The starting design was a 65-residue, three-helix minibinder set against an ester cyclase from an unclassified Chloroflexota bacterium. Every structure and outcome here is a computational prediction, and none comes from an assay.

Target sequence: MMPKTNPFKSSSSSETARANHKLWLEHALAENRRELERLVATLHDDCVYEVVPSGLVFTGKDEVRNFYRGLWEGIPDVKLDLLNRIDADDCIVEQSEVYGTMSGALFGFPPSGKPVRFKVVIFFPVRDGKFVGERVYFDAAEIARQVPGAAGQLRLAR

Starting design: MLEEFIKEVWEEAKSEGIDDKEEVIDEFLVYLSEYVGDEMTPEQFKKAEEIAKKTLEELIKKAKQ

Co-folded model of the target and the binder:
């Protein structure tokens, strides 16, 4: 298991990276508290979310709202445990562990009612003080091993 | 328990030379929200934030003495 990094340890000391860090904090707090409008306010209007292992893409704030609704419907008790954050002038990179109960479908996986726990790496490109979007990476096989029948679903991924 | 959490966050900030009170509170709130998720009511979460701010102000005051 990767040890948790001191959240104040900075990979960059620039004023821009610190501002991006604060933007990420607002985004993360809103997300964890499910304050959807506060959350999407951290994004550009032309934002793009990509769930890379599933090939899913959400363009613009309306589709991103649907991304979050889908997340909370798929794993209603979802929590993210921050493991590491890298602050750069044009990007934040988050390493977290996601866990909860997969009661609904999510990211191409069927509902199972089973607990899931998996690591994510999320890239948050930044432009003019707002996130351009999120690019989400995870090991789909890690999830498939935890949910029965999901191996067949992985063969459908492109 | 909250007081111990905010104290730990502040010690982490100090170890990296950070003395921005708002940044410490924001990191604390994200940490708390990861732990509780949406299980706290908005009122409970606001109360936790108020306790953290008061405790942090007291910790900073003591450190300046």
């Amino acid at each position: 298991m990767m040890p948790k990094t001191n959240p104040f340890k900075s990979s960059s000391s620039s004023e821009t990276a610190r501002a991006n860090h604060k933007l990420w904090l607002e985004h993360a707090l809103a997300e964890n508290r499910r304050e959807l409008e506060r959350l999407v306010a951290t994004l550009h209007d032309d934002c793009v979310y990509e769930v890379v292992p599933s090939g899913l893409v959400f363009t613009g704030k309306d589709e991103v709202r649907n991304f979050y609704r889908g997340l909370w419907e798929g794993i209603p008790d979802v929590k993210l445990d921050l493991l590491n954050r890298i602050d750069a002038d044009d990007c934040i990179v988050e390493q977290s562990e996601v866990y909860g109960t997969m009661s609904g479908a999510l990211f191409g996986f069927p509902p199972s009612g089973k607990p899931v726990r998996f690591k994510v790496v999320i890239f948050f490109p930044v432009r003019d003080g707002k996130f351009v979007g999120e690019r989400v990476y995870f090991d789909a096989a890690e999830i498939a091993r935890q949910v029965p029948g999901a191996a067949g679903q992985l063969r459908l991924a492109r | 328990m909250l007081e111990e959490f905010i104290k730990e966050v502040w010690e982490e900030a100090k170890s990296e030379g950070i003395d921005d009170k708002e940044e410490v509170i924001d990191e604390f709130l994200v940490y708390l929200s990861e732990y509780v998720g949406d299980e706290m009511t908005p009122e409970q979460f606001k109360k936790a934030e108020e306790i953290a701010k008061k405790t942090l102000e007291e910790l900073i005051k003591k450190a300046k003495q």

The binder's first two helices closed around F8, in the target's N-terminal loop, with V9, A13, I18 and V24 lining the pocket. Helix 2 then ran along a target helix, laying V30 against the target's W24, L25, A28 and L29. Polar contacts bordered this greasy stretch, including a salt bridge from binder E23 to target R18 and a hydrogen bond from binder S33 to target N32. Each variant was made by mutating the best binder so far, the incumbent, and was compared with it.

The L29Y variant showed greatly reduced predicted binding. On helix 2, the binder's leucine had rested against the target's own L29, and with tyrosine there was no reliable placement of the binder. The larger, hydroxyl-tipped ring may not fit where the leucines met.

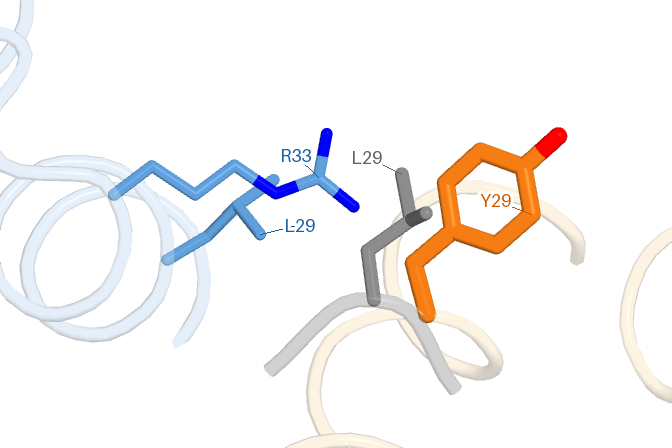
L29Y near target L29 and R33, with the old side chain in gray, the new one in orange and target residues in blue. Throughout, dashed lines are the polar contacts of just the one model drawn; a bond that most other predictions lack is treated as absent in the text.

The binder was next changed by S33T and V36Y, and predicted binding was impaired. Threonine kept serine's hydrogen bond to target N32 and also touched target L29. V36 had only grazed target K79, tyrosine found no lasting partner, and neighboring binder Y35 lost its backbone hydrogen bond to that lysine. Either mutation could have been responsible.

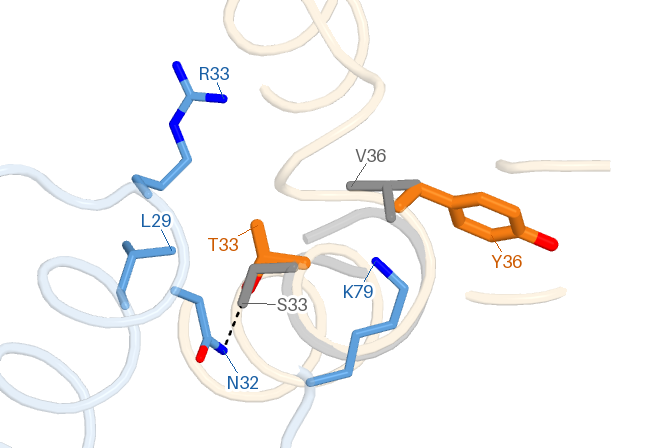
S33T and V36Y with target L29, N32, R33 and K79.

After E8Q and D26L, the binder was predicted to hold the target more tightly than the incumbent did. Position 8 had no stable contact before or after. On helix 2, D26 had just brushed target L25, whereas leucine settled against both L25 and E26 of the target. Replacing a negative charge beside a hydrophobic residue and a glutamate is the likelier source of the gain, though it was not tested alone. Both mutations were carried forward.

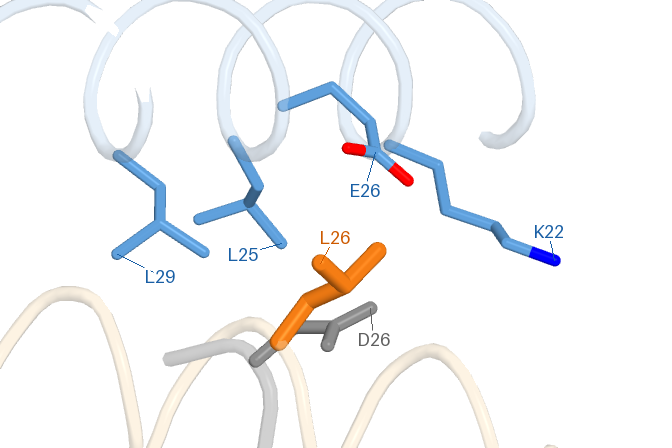
D26L with target K22, L25, E26 and L29.

The E22Q variant showed a steep drop in predicted binding. Binder E22, early in helix 2, had formed a salt bridge with target K22, despite lying near the like-charged target E26. With glutamine, the binder adopted a different pose, putting residue 22 against target N32 and L80. The side chains are nearly the same shape, which suggests that the charge helped hold the helix in place.

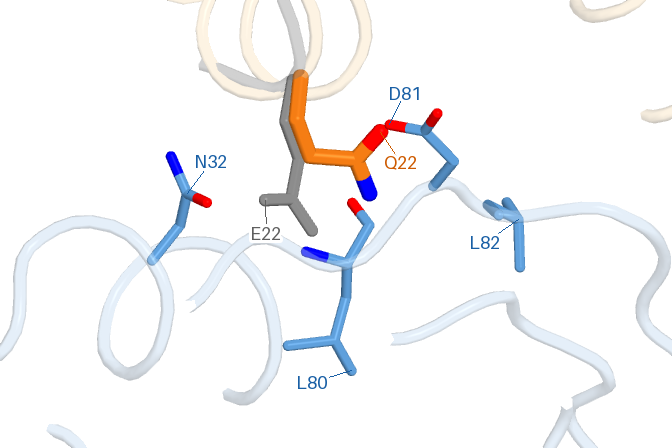
E22Q with target N32, L80, D81 and L82, the old binder superimposed on the new pose.

Changing the binder by E27Q and F45R severely impaired computed binding. E27 had lain against target P7 and F8, while F45 reached from helix 3 to target L29 and R33. The variant had no dependable pose from which to read new contacts. An arginine beside target R33 could be repelled, but the change at 27 may matter as much.

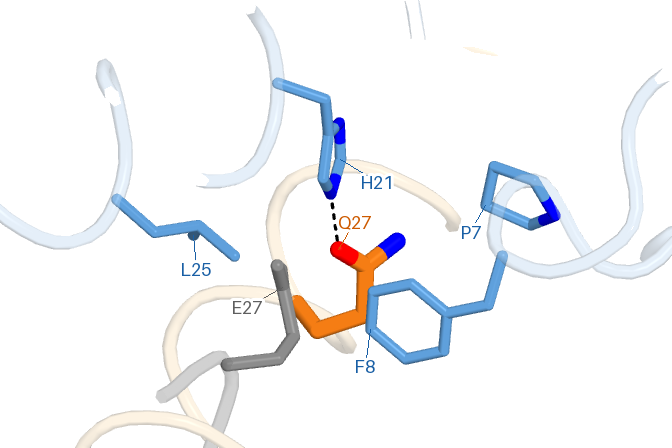
E27Q with target P7, F8, H21 and L25.

After E12L and E34Q, the modelled grip was tighter than the incumbent's. On helix 1, leucine kept the contacts with target N6 and F8, including a backbone hydrogen bond to N6, and added target M2 and P3, nonpolar partners that suit it. E34 had only skimmed the surface, but glutamine hydrogen-bonded with target K79, L80 and D81. Its amide can donate hydrogen bonds and brings no negative charge toward the aspartate. Either change could have helped, and both were kept.

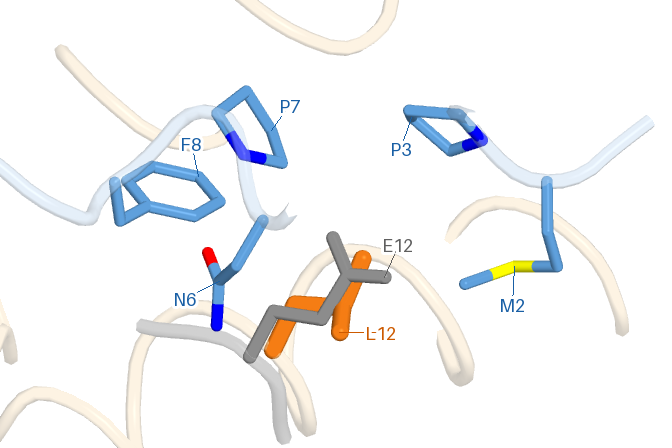
E12L with target M2, P3, N6, P7 and F8.

The variant with Q8M and A13Y showed reduced predicted binding. Binder Q8 by now touched target M2, and methionine did likewise. A13 had sat against target F8, but tyrosine gave that up for glancing contact with target H21 and L25, and binder L12 and S15 lost their hydrogen bonds to target N6. The ring was probably too big for the pocket, although the pairing leaves that uncertain.

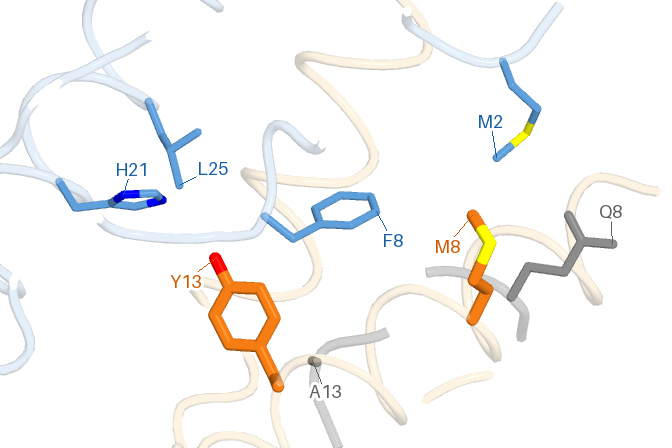
A13Y and Q8M with target M2, F8, H21 and L25.

When Q8M was combined with D20F, the predicted result was a large impairment. D20, in the loop before helix 2, had made a salt bridge with target K22, which phenylalanine cannot form. Neither new side chain stayed in contact, the pose shifted, and helix 1 lost contacts with target N6 and F8. Losing the charge pair is a plausible cause.

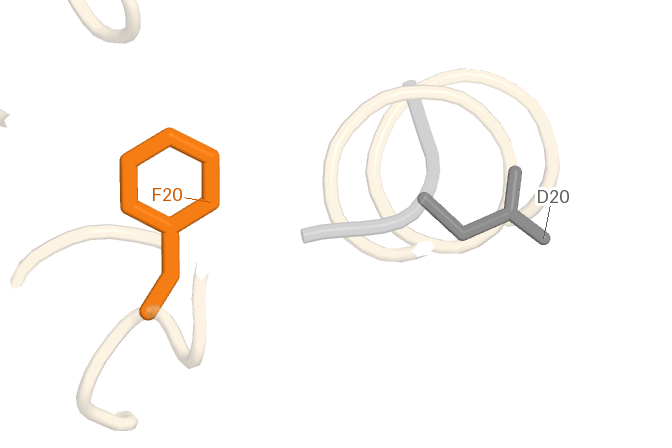
D20F with the old binder superimposed on the new pose and no target residue near enough to draw.

After Y31M, the binder was expected to hold on more tightly than the incumbent. This helix 2 tyrosine had touched target M1, M2 and P3 and hydrogen-bonded to the backbone of M1. Methionine instead nestled against target P3 and P7, and a flexible, nonpolar chain may fit those proline rings better. Farther along, binder M40 gained a backbone hydrogen bond to target R33. This variant became the incumbent.

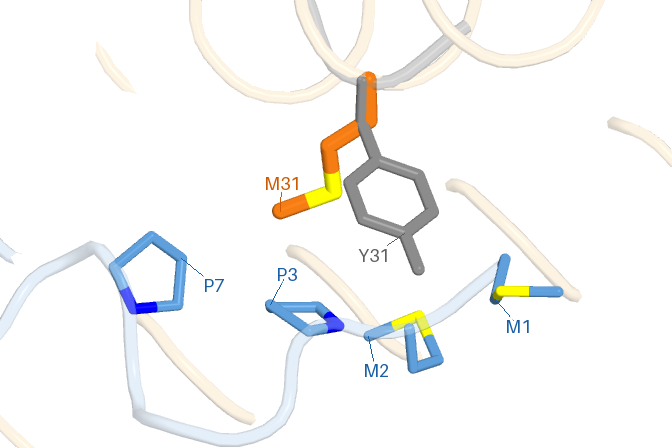
Y31M with target M1, M2, P3 and P7.

The variant with K7E and T55S showed essentially unchanged predicted binding. Neither position, on helices 1 and 3 respectively, engaged the target steadily before or after. Some packing against target M2 and N32 slipped elsewhere without evident cost, and the incumbent stayed.

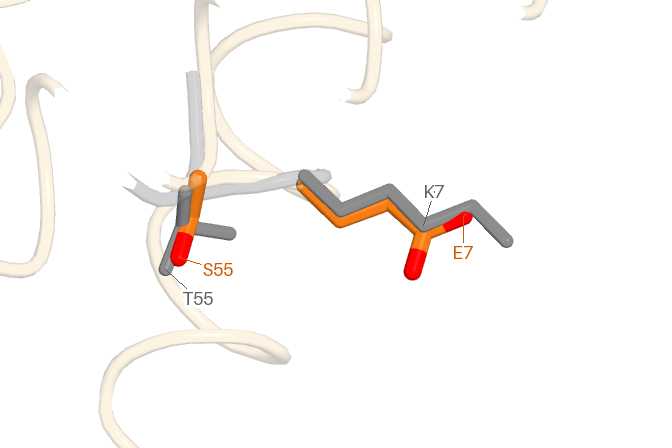
K7E and T55S, with no target residue near enough to draw.

The binder was then changed by E27L and L29M, which sharply impaired predicted binding. Leucine kept glutamate's contacts with target P7 and F8 and added target L25, while methionine still met target L29. These local contacts do not explain the drop. Elsewhere, binder M31 came off target P7 and binder M40 lost its hydrogen bond to target R33, so the helix may have seated less well.

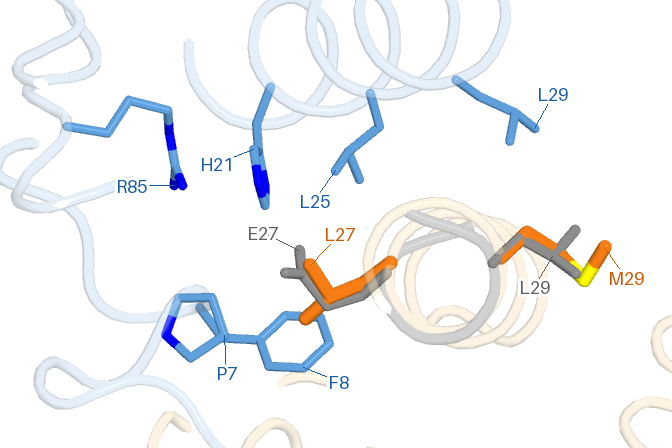
E27L and L29M with target P7, F8, H21, L25, L29 and R85.

After E16M, the predicted hold was looser than the incumbent's. At the end of helix 1, glutamate had touched target N6, F8 and K9. Methionine lost the lysine, and the hydrogen bonds from binder L12 and S15 to target N6 disappeared too. An acid near that lysine may help keep the target's loop against the helix.

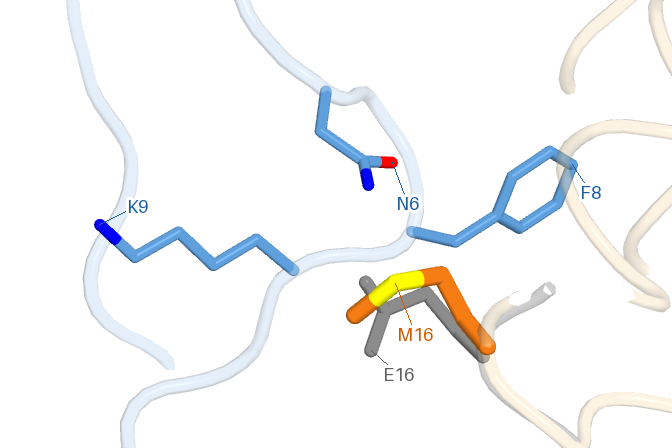
E16M with target N6, F8 and K9.

The E23R variant showed reduced binding in the model. Glutamate had paired with target R18 and leaned on target F8 and K22. Arginine made hydrogen bonds to target H21 and the backbone of target P7, but it gave up the salt bridge and brought a positive charge near target R85. In this basic patch, the charge reversal apparently outweighed the new bonds.

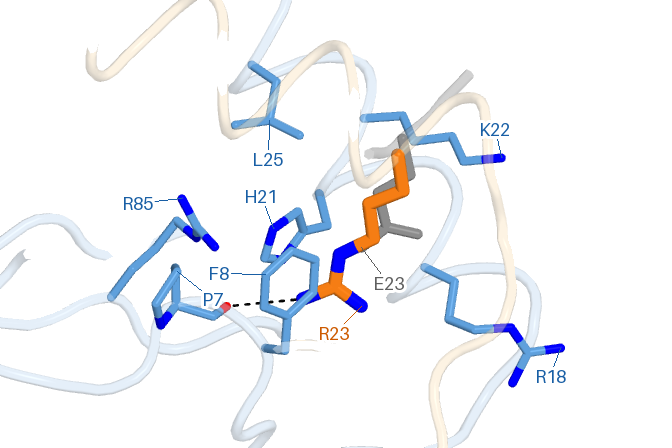
E23R with target P7, F8, R18, H21, K22 and R85.

Changing the binder by K7E alone had no net effect on predicted binding. Neither lysine nor glutamate kept contact with the target, which is probably why this charge reversal mattered so little. It was not adopted.

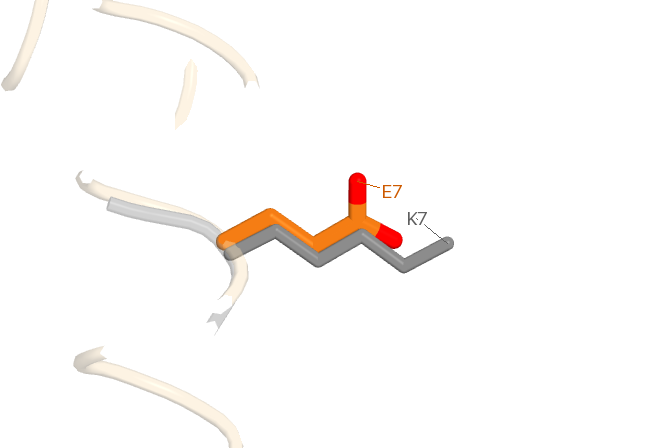
K7E, with no target residue within drawing distance.

After I18L and E27L, the binder was predicted to hold on far more loosely. I18 had pressed on target F8 from the loop between the first two helices, and leucine there lost touch with the target. Binder L27 still met target F8 but not P7, while binder V9 and L12 both came off F8. The pocket seems to have rearranged, though neither mutation can be singled out.

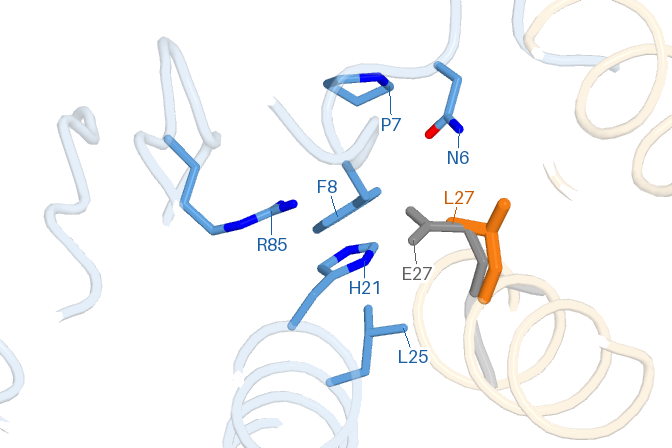
E27L with target N6, P7, F8, H21, L25 and R85.

The S33A variant showed reduced predicted binding. Alanine still lay against target N32 and R33 but lacked the hydroxyl that had hydrogen-bonded to N32, and binder M40 lost its backbone bond to R33. That small polar group appears to help secure the far end of helix 2.

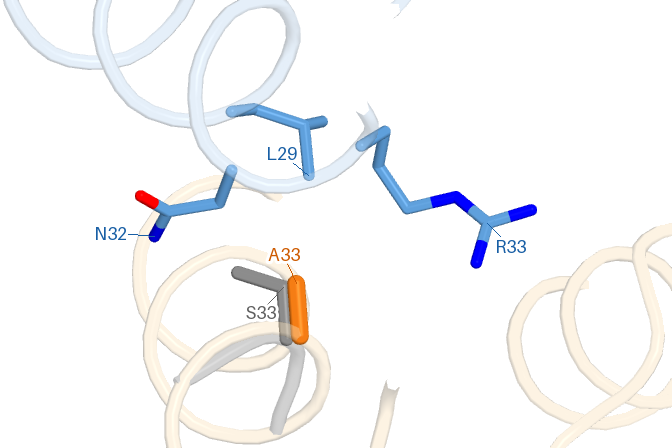
S33A with target L29, N32 and R33.

With E16I and E22M, computed binding was heavily impaired. Isoleucine lost glutamate's contacts with target N6, F8 and K9. Methionine could not form the salt bridge to target K22 and ended up against target L82 in a shifted pose. This fits the earlier single mutations, in which removing either acid was costly.

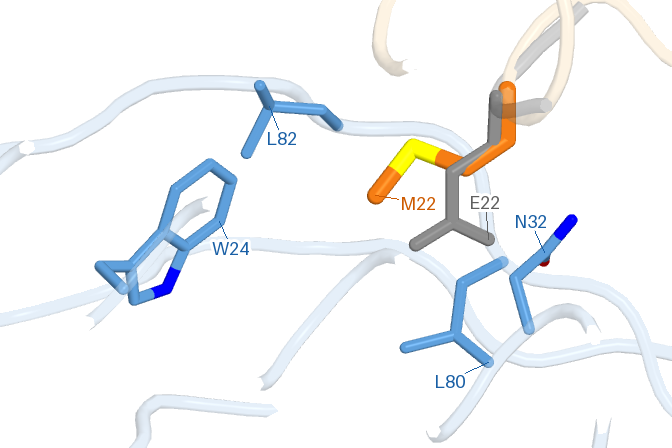
E22M with target W24, N32, L80 and L82, the old binder superimposed on the new pose.

After A13V, the modelled hold was much looser than the incumbent's. Valine still touched target F8, as alanine had, but binder L12 and S15 lost their hydrogen bonds to target N6. In a snug pocket, even a modestly larger, branched side chain may push the target's loop out of position.

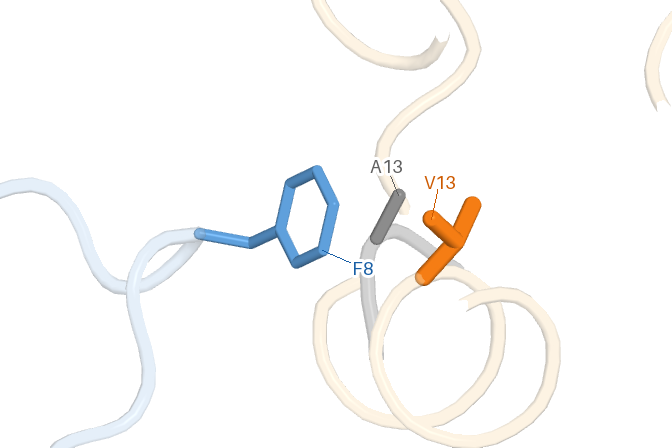
A13V with target F8.

The variant with A13R and M40I showed greatly reduced predicted binding. Arginine left target F8 and only grazed target N6 and K9, while binder V9 also lost F8. In the loop after helix 2, isoleucine lacked the backbone hydrogen bond that M40 had made to target R33. Crowding at position 13 would fit again, but both mutations may have contributed.

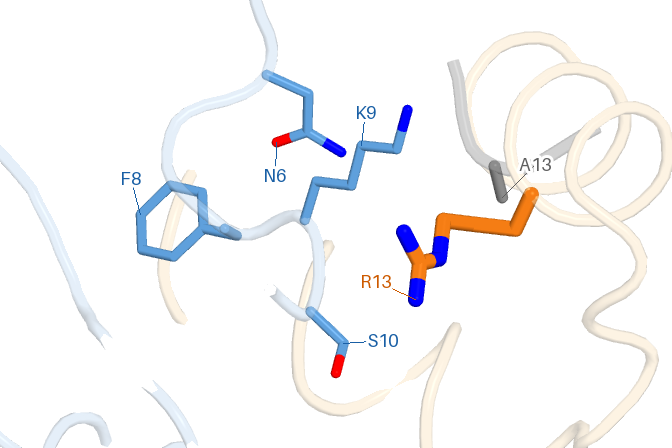
A13R with target N6, F8, K9 and S10.

The best design overall was the one reached with Y31M, carrying E8Q, E12L, D26L, Y31M and E34Q. Its predicted binding was far better than the starting design's, and its interface was modelled with confidence.

Final design: MLEEFIKQVWELAKSEGIDDKEEVILEFLVMLSQYVGDEMTPEQFKKAEEIAKKTLEELIKKAKQ

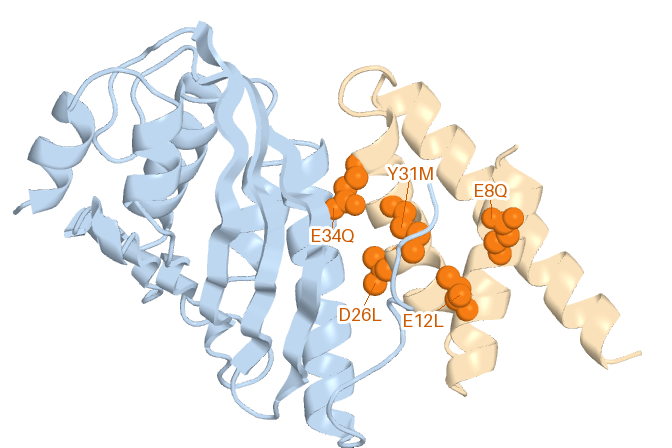
The whole final complex, with the target in pale blue, the binder in pale orange and side chains that differ from the start as orange spheres.

Against this target, the predictions favor a close-fitting pocket for target F8, built from binder V9, L12, A13, I18 and V24 and edged by E16, E23 and E27. Position 13 is best left as alanine, since every variant with something larger there lost ground. The hydrogen bonds from binder L12 and S15 to target N6 also look worth preserving, as does the acid at 16 beside target K9.

They also favor aliphatic side chains on the target's nonpolar surfaces: binder L12 and M31 against the methionine and prolines of the N-terminal loop, and binder L26, L29 and V30 along the stretch from target L25 to L29, with F45 of helix 3 alongside. Around these, the preferred binder residues are acids at 20 and 22 for target K22, an acid at 23 for target R18, serine at 33 for target N32, and glutamine at 34 for target K79 and L80.

The changes to avoid, by these predictions, are added bulk at binder position 13, tyrosine at 29, loss of the hydroxyl at 33, and neutralizing or reversing the acids that face target K9, R18 and K22. Binder E27 is safest left alone too, although it was only ever replaced together with another residue.